Student: Which surface of the target, a bacterial DUF3052 domain-containing protein, does this nanobody cover?

Target sequence: MAGYSGTPLLKKLGIKPDYKILFVNEPDHYQSLLGEFPEGVQLVSQTHPDLIDFIHVFCKIEEELHNLFPPLKEKLDKNGSIWVSWIKKASKNYEATFPESEVRTLGLNLGLVDVKVCAVDEDWSGLKFVYRIEDRK

Starting nanobody: EVQLVESGGGLVQPGGSLRLSCAASGFKFRIYWMSWVRQAPGKGLEWIGRIDVLGDTEYNPSLQSLVTISRDNSKNTLYLQMNSLRAEDTATYYCARIDYLRGVMDYWGQGTTVTVSS

This is the structural model for those sequences.
Amino acid sequence: MAGYSGTPLLKKLGIKPDYKILFVNEPDHYQSLLGEFPEGVQLVSQTHPDLIDFIHVFCKIEEELHNLFPPLKEKLDKNGSIWVSWIKKASKNYEATFPESEVRTLGLNLGLVDVKVCAVDEDWSGLKFVYRIEDRK
Amino acid sequence: EVQLVESGGGLVQPGGSLRLSCAASGFKFRIYWMSWVRQAPGKGLEWIGRIDVLGDTEYNPSLQSLVTISRDNSKNTLYLQMNSLRAEDTATYYCARIDYLRGVMDYWGQGTTVTVSS
Repeated sequence: MAGYSGTPLLKKLGIKPDYKILFVNEPDHYQSLLGEFPEGVQLVSQTHPDLIDFIHVFCKIEEELHNLFPPLKEKLDKNGSIWVSWIKKASKNYEATFPESEVRTLGLNLGLVDVKVCAVDEDWSGLKFVYRIEDRK
Repeated sequence: EVQLVESGGGLVQPGGSLRLSCAASGFKFRIYWMSWVRQAPGKGLEWIGRIDVLGDTEYNPSLQSLVTISRDNSKNTLYLQMNSLRAEDTATYYCARIDYLRGVMDYWGQGTTVTVSS
């Protein structure tokens, strides 16, 4: 279902002004879902030399989840967030191949904490991870 | 079918340089960690290093000054640059795909032979 017009996706994801942001494996329509970025937002590549404020990685299969999430966590600023998205069970366009619990377990094992879940669109859900408060120094 | 095919081996003089290639097919190369391993005649396997999906590398400390691993995801190709080669660098060089979750190299190439003749 298109047209979630209440709360913009940017606000749900927490993209703020001046953020360095990285998208990985994003669906073709992802930027149209987001609309205009706040002032000063900089889209960076995965080889960017600085730590990144906001990362959103999309994984259709378990191999992507396990091979991408660990190195991406190492690129994340201690005060930033990483969203990990997977295919919903309800998706009509793609087969769900691993559950939300796999995403949560991996994030926790990497030393992060899950703080929010939301639908990105009809096919994708996302889980937000941040560093534990004690690790943000 | 997962395939890894090394090339670029051959005979080099001591002090020379060589660049090995590993052509990957049958899988999404860009989302896999990759490694190089070598085996000198009559010896065991020696890990050279690995490169992750973001291009960050880790090397065997004994070799790190001599080797550089890189990847080109647009060509599905892994590279090993070797400099200042010595007779003890004579070996068969293998590329391998890493299964990060299991901590193993799950698919290997056939190897390419480098001979450093003094």

Tutor: Mainly a helical stretch, with glutamates at one end and leucines, prolines and a lysine further along, plus neighbouring loops. All structures and binding effects here are computed rather than measured, so they may be mistaken. Numbering is sequential along each chain, without an antibody scheme.

Student: With that design as the baseline, does I31H outperform it?

Tutor: No, it is predicted to underperform badly. The binder's Ile31, in CDR1, rests against target Glu64 and makes a backbone hydrogen bond to target Asn67. The histidine variant cannot be placed reliably; perhaps a polar ring fits poorly here.

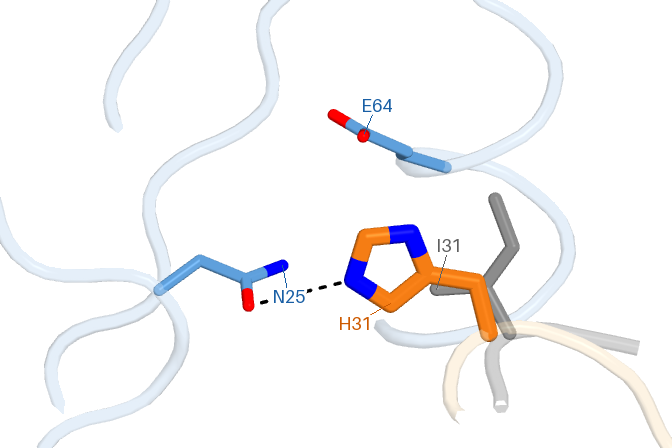
I31H, with the old side chain gray, the new one orange, and target Asn25 and Glu64 blue. The close-ups each come from a single predicted structure, whose polar contacts are dashed; the text counts only contacts that most of the models share.

Student: Does I31V favour binding or disfavour it?

Tutor: It disfavours it in this prediction. Valine is one carbon smaller and may lose the contact with target Glu64 without compensation on this baseline, but its complex is too uncertain to tell.

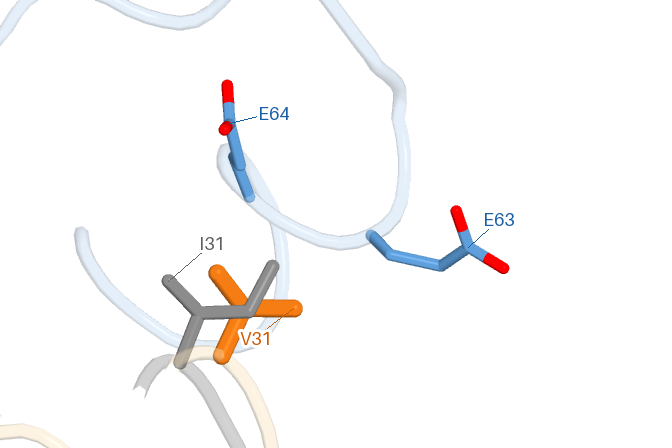
I31V beside target Glu63 and Glu64.

Student: Does W33F do anything to binding at all?

Tutor: Yes, it weakens predicted binding. The binder's Trp33 hydrogen-bonds to the backbone of target Asn67 and lies against Pro71. No dependable arrangement emerges for phenylalanine, whose lack of a side-chain donor may be the cause.

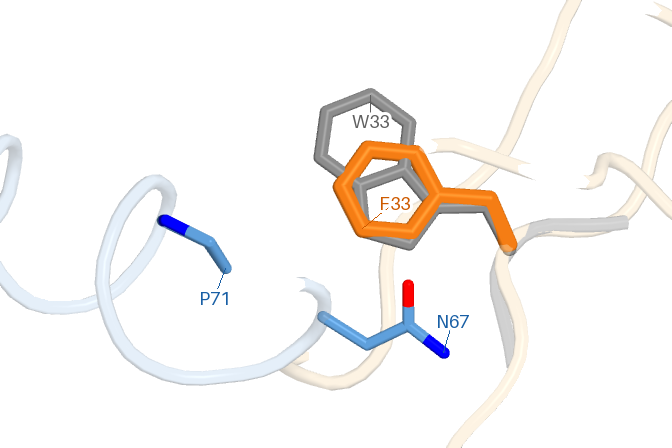
W33F beside target Asn67 and Pro71.

Student: Is W33Y worth synthesizing for tighter binding?

Tutor: No, it is expected to bind worse, and its contacts are unresolved. Tyrosine can donate a hydrogen bond, but presumably cannot match the geometry that lets tryptophan bond and pack at once.

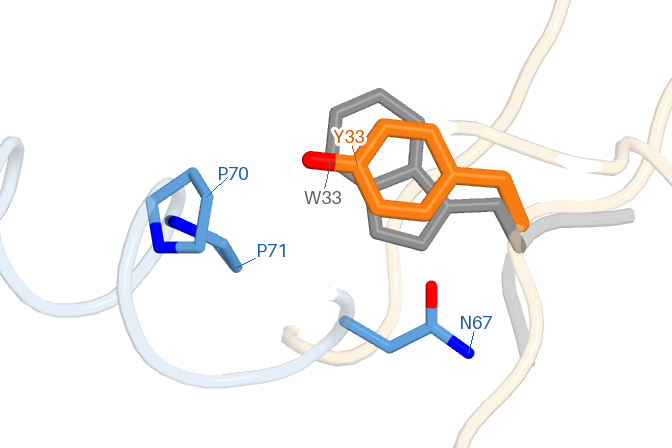
W33Y with target Asn67, Pro70 and Pro71.

Student: Is D56F an improvement?

Tutor: No, a predicted regression. Asp56, in the binder's CDR2, forms a salt bridge with target Lys75. The variant has no clear docking position, so either the missing charge or the bulky ring could be responsible.

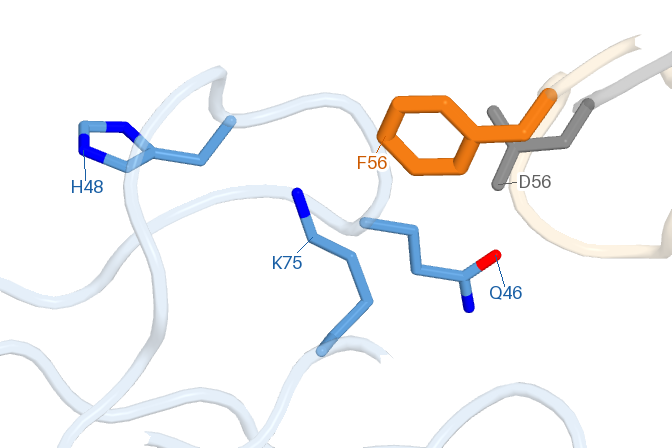
D56F with target Gln46, His48 and Lys75.

Student: Does L54T outperform the baseline?

Tutor: Yes, by a large predicted margin, and it becomes the baseline. The binder's Leu54 touches target Gln46, Pro71, Leu72 and Lys75, while threonine keeps only Pro71 and Lys75. Elsewhere, binder Arg30 and Val53 gain backbone hydrogen bonds to target Gln46, and binder Ile31 reaches target Leu68. Binder Val53 loses contact with target Asn67, and binder Asp56 loses its salt bridge. The smaller, more polar side chain may let both loops settle better, outweighing those losses.

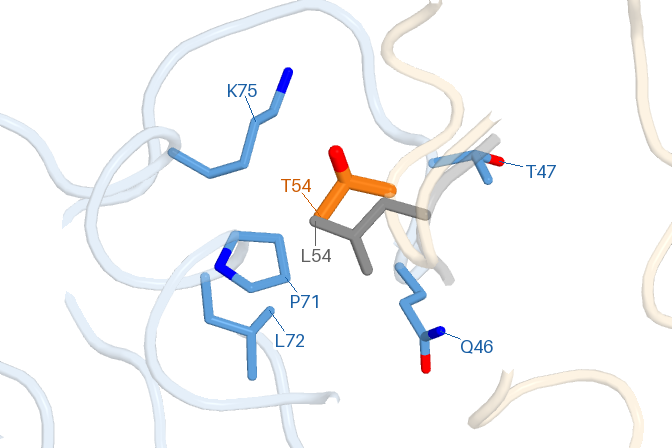
L54T with target Gln46, Thr47, Pro71, Leu72 and Lys75.

Student: Does V53Q favour binding or disfavour it?

Tutor: It strongly disfavours modelled binding. The binder's Val53 sits against target Leu68 and Pro71 while its backbone bonds to Gln46. Glutamine gives no trustworthy structure; a longer, polar side chain probably suits that nonpolar patch poorly.

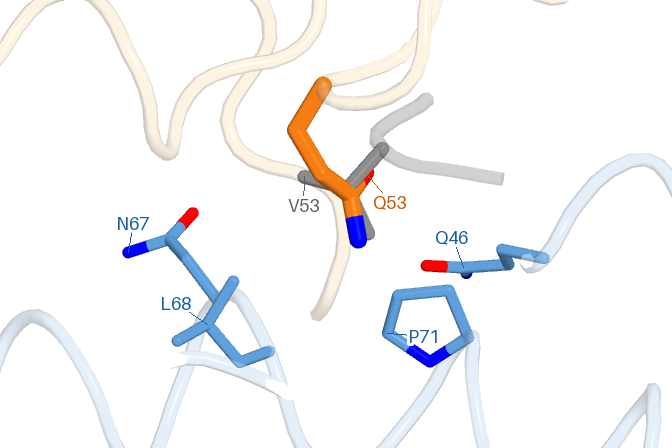
V53Q with target Gln46, Asn67, Leu68 and Pro71.

Student: Does K28H affect binding at all?

Tutor: Yes, it is predicted to weaken it greatly. Lys28, in the binder's CDR1, forms a salt bridge with target Glu64. Histidine's placement is uncertain, but being shorter and mostly uncharged, it may fail to engage the polar partners available to lysine.

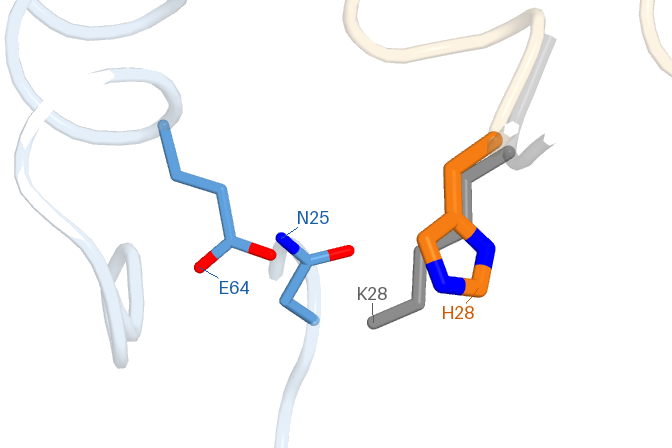
K28H beside target Asn25 and Glu64.

Student: Would T54I be worth making?

Tutor: No, it is expected to bind far worse. Isoleucine touches target Pro71 and Lys75 just as threonine does, so the contacts do not explain the drop. Since leucine also does worse, small size or the hydroxyl may matter.

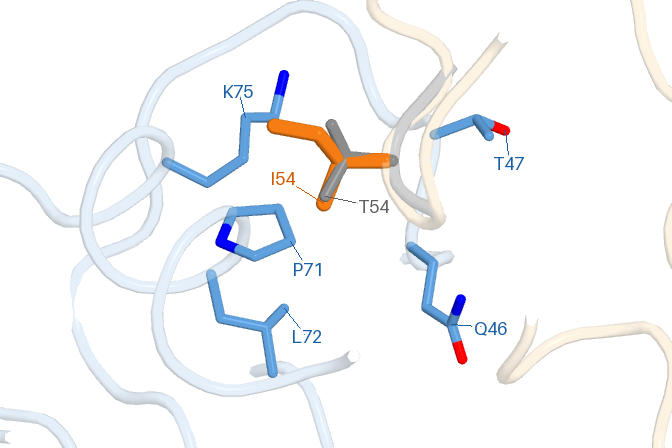
T54I with target Gln46, Thr47, Pro71, Leu72 and Lys75.

Student: Is I31V an improvement now that the binder carries Thr54?

Tutor: Yes, a predicted improvement, and it joins the baseline. Valine gives up target Glu64 but keeps the backbone bond to Asn67 and the packing against Leu68. Only L54T separates this round from the earlier, unfavourable I31V. It brings the Leu68 contact, which may make isoleucine's extra carbon dispensable.

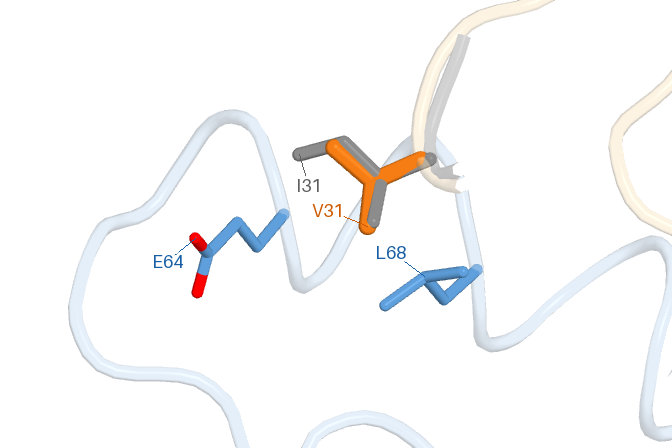
I31V beside target Glu64 and Leu68.

Student: Does W33Y outperform this baseline?

Tutor: No, it falls far behind in the prediction. The binder's Trp33 now lies against both target Asn67 and Pro71, with its hydrogen bond intact. Tyrosine again yields no credible complex, suggesting that tryptophan's shape matters in both settings.

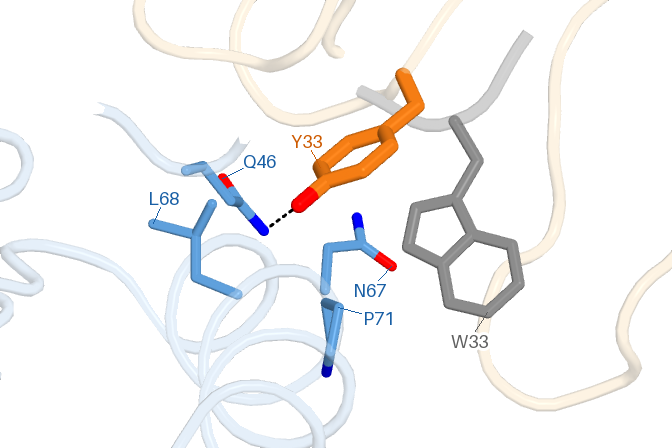
W33Y with target Gln46, Asn67, Leu68 and Pro71.

Student: Is V31Y favourable or unfavourable for binding?

Tutor: Very unfavourable, as modelled. The binder's Val31 meets target Leu68 and bonds through its backbone to Asn67. Tyrosine's contacts cannot be assigned, but together with histidine it suggests there is little room for a ring.

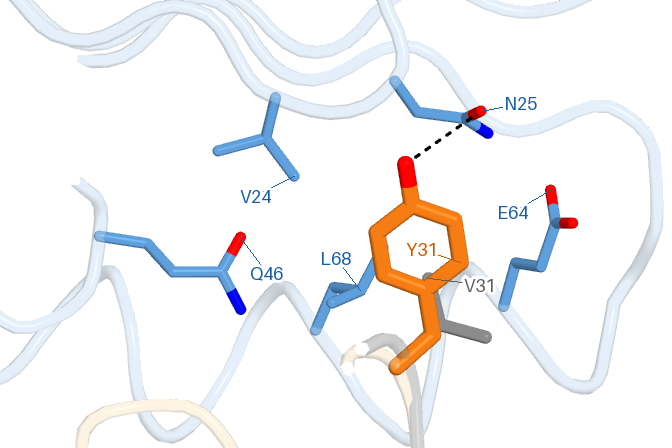
V31Y with target Val24, Asn25, Gln46, Glu64 and Leu68.

Student: Does D52E do anything to binding?

Tutor: Yes, computed binding weakens sharply. Asp52, in the binder's CDR2, rests on target Pro71. Glutamate keeps the charge, so its extra length is the likely problem, though there is no reliable structure to show how.

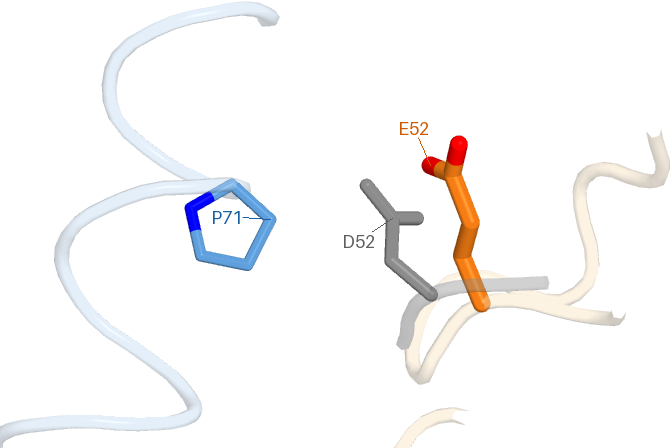
D52E beside target Pro71.

Student: Is L101Q worth synthesizing?

Tutor: No, it is predicted to bind much worse. Leu101, in the binder's CDR3, leans on target Glu62 and His66. The glutamine variant has no well-defined fit; its amide may be a poor replacement for nonpolar packing against the glutamate's carbon chain and the histidine ring.

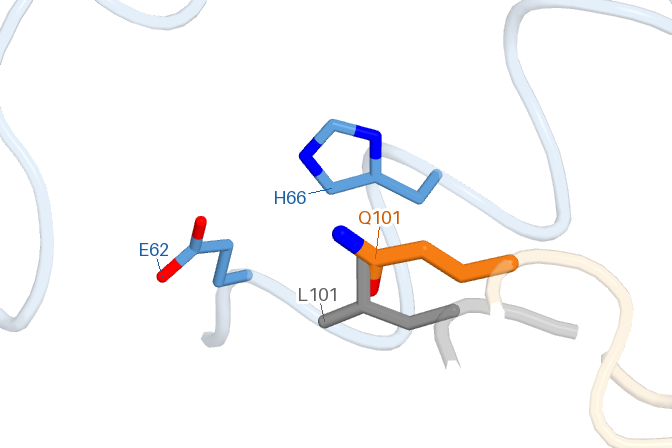
L101Q beside target Glu62 and His66.

Student: Does L101Y represent an improvement?

Tutor: No, a large predicted regression, with no convincing placement against those same target residues. Tyrosine offers plenty of packing surface, so leucine's size and shape probably count too.

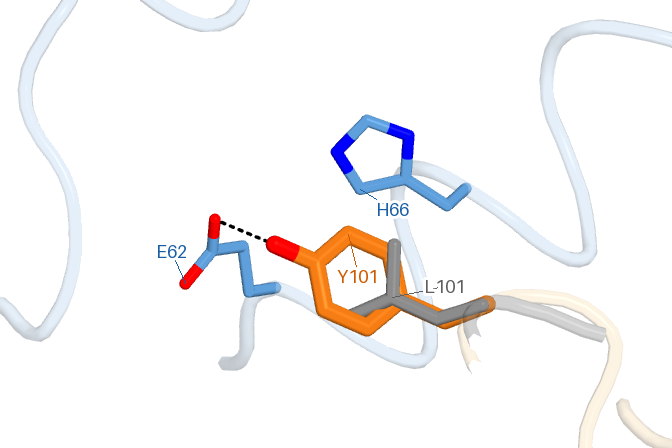
L101Y beside target Glu62 and His66.

Student: Does R30T outperform the baseline?

Tutor: Yes, it is predicted to, and the substitution is kept. The binder's Arg30 bonds to target Gln46 through its backbone, as does threonine, so the long charged side chain seems unnecessary. Binder Val31 gains contact with target Asn25, while binder Lys28 loses its salt bridge to target Glu64. A shift in CDR1 may explain the net gain.

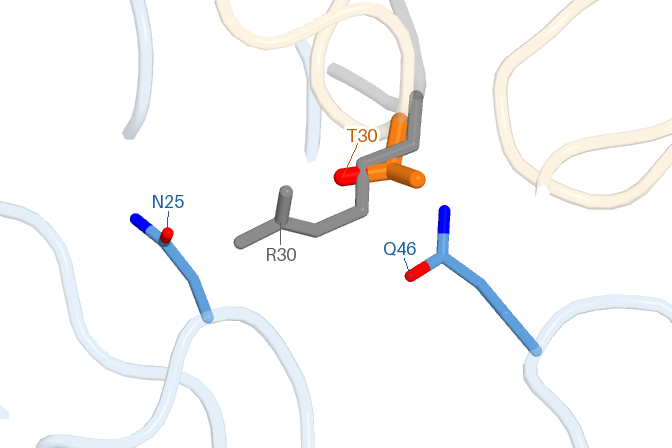
R30T beside target Asn25 and Gln46.

Student: Which design is best overall?

Tutor: R30T/I31V/L54T, which is predicted to bind far better than the start, with a confidently modelled interface.

Final nanobody: EVQLVESGGGLVQPGGSLRLSCAASGFKFTVYWMSWVRQAPGKGLEWIGRIDVTGDTEYNPSLQSLVTISRDNSKNTLYLQMNSLRAEDTATYYCARIDYLRGVMDYWGQGTTVTVSS

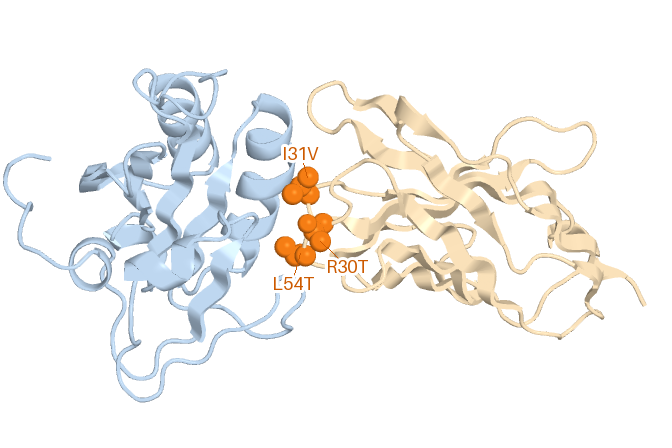
The whole final complex, with the target pale blue, the binder pale orange and side chains that differ from the start as orange spheres.

Student: So what does this target want from a binder?

Tutor: The predictions favour compact side chains on loops held by backbone hydrogen bonds: binder Thr30 and Val53 to target Gln46, and binder Val31 to target Asn67. Both valines cover target Leu68, while binder Thr54 meets target Pro71 and Lys75. Valine beats isoleucine at binder position 31 only once Thr54 is present.

They also favour keeping the binder's large Trp33 on target Asn67 and Pro71, its short Asp52 on that proline, and its aliphatic Leu101 on target Glu62 and His66. Binder Lys28, which ends up hydrogen-bonded to target Asn25, and binder Asp56 each beat the one replacement tried, although neither salt bridge survives. Binder Tyr32 and Tyr100 touch target Glu63 and His66 respectively, and binder Asp99 and Asp106 may repel that glutamate, but no round tests these positions.

The predictions argue against rings at binder positions 28, 31, 56 and 101, smaller aromatics at 33, glutamate at 52, glutamine at 53 or 101, and leucine or isoleucine at 54.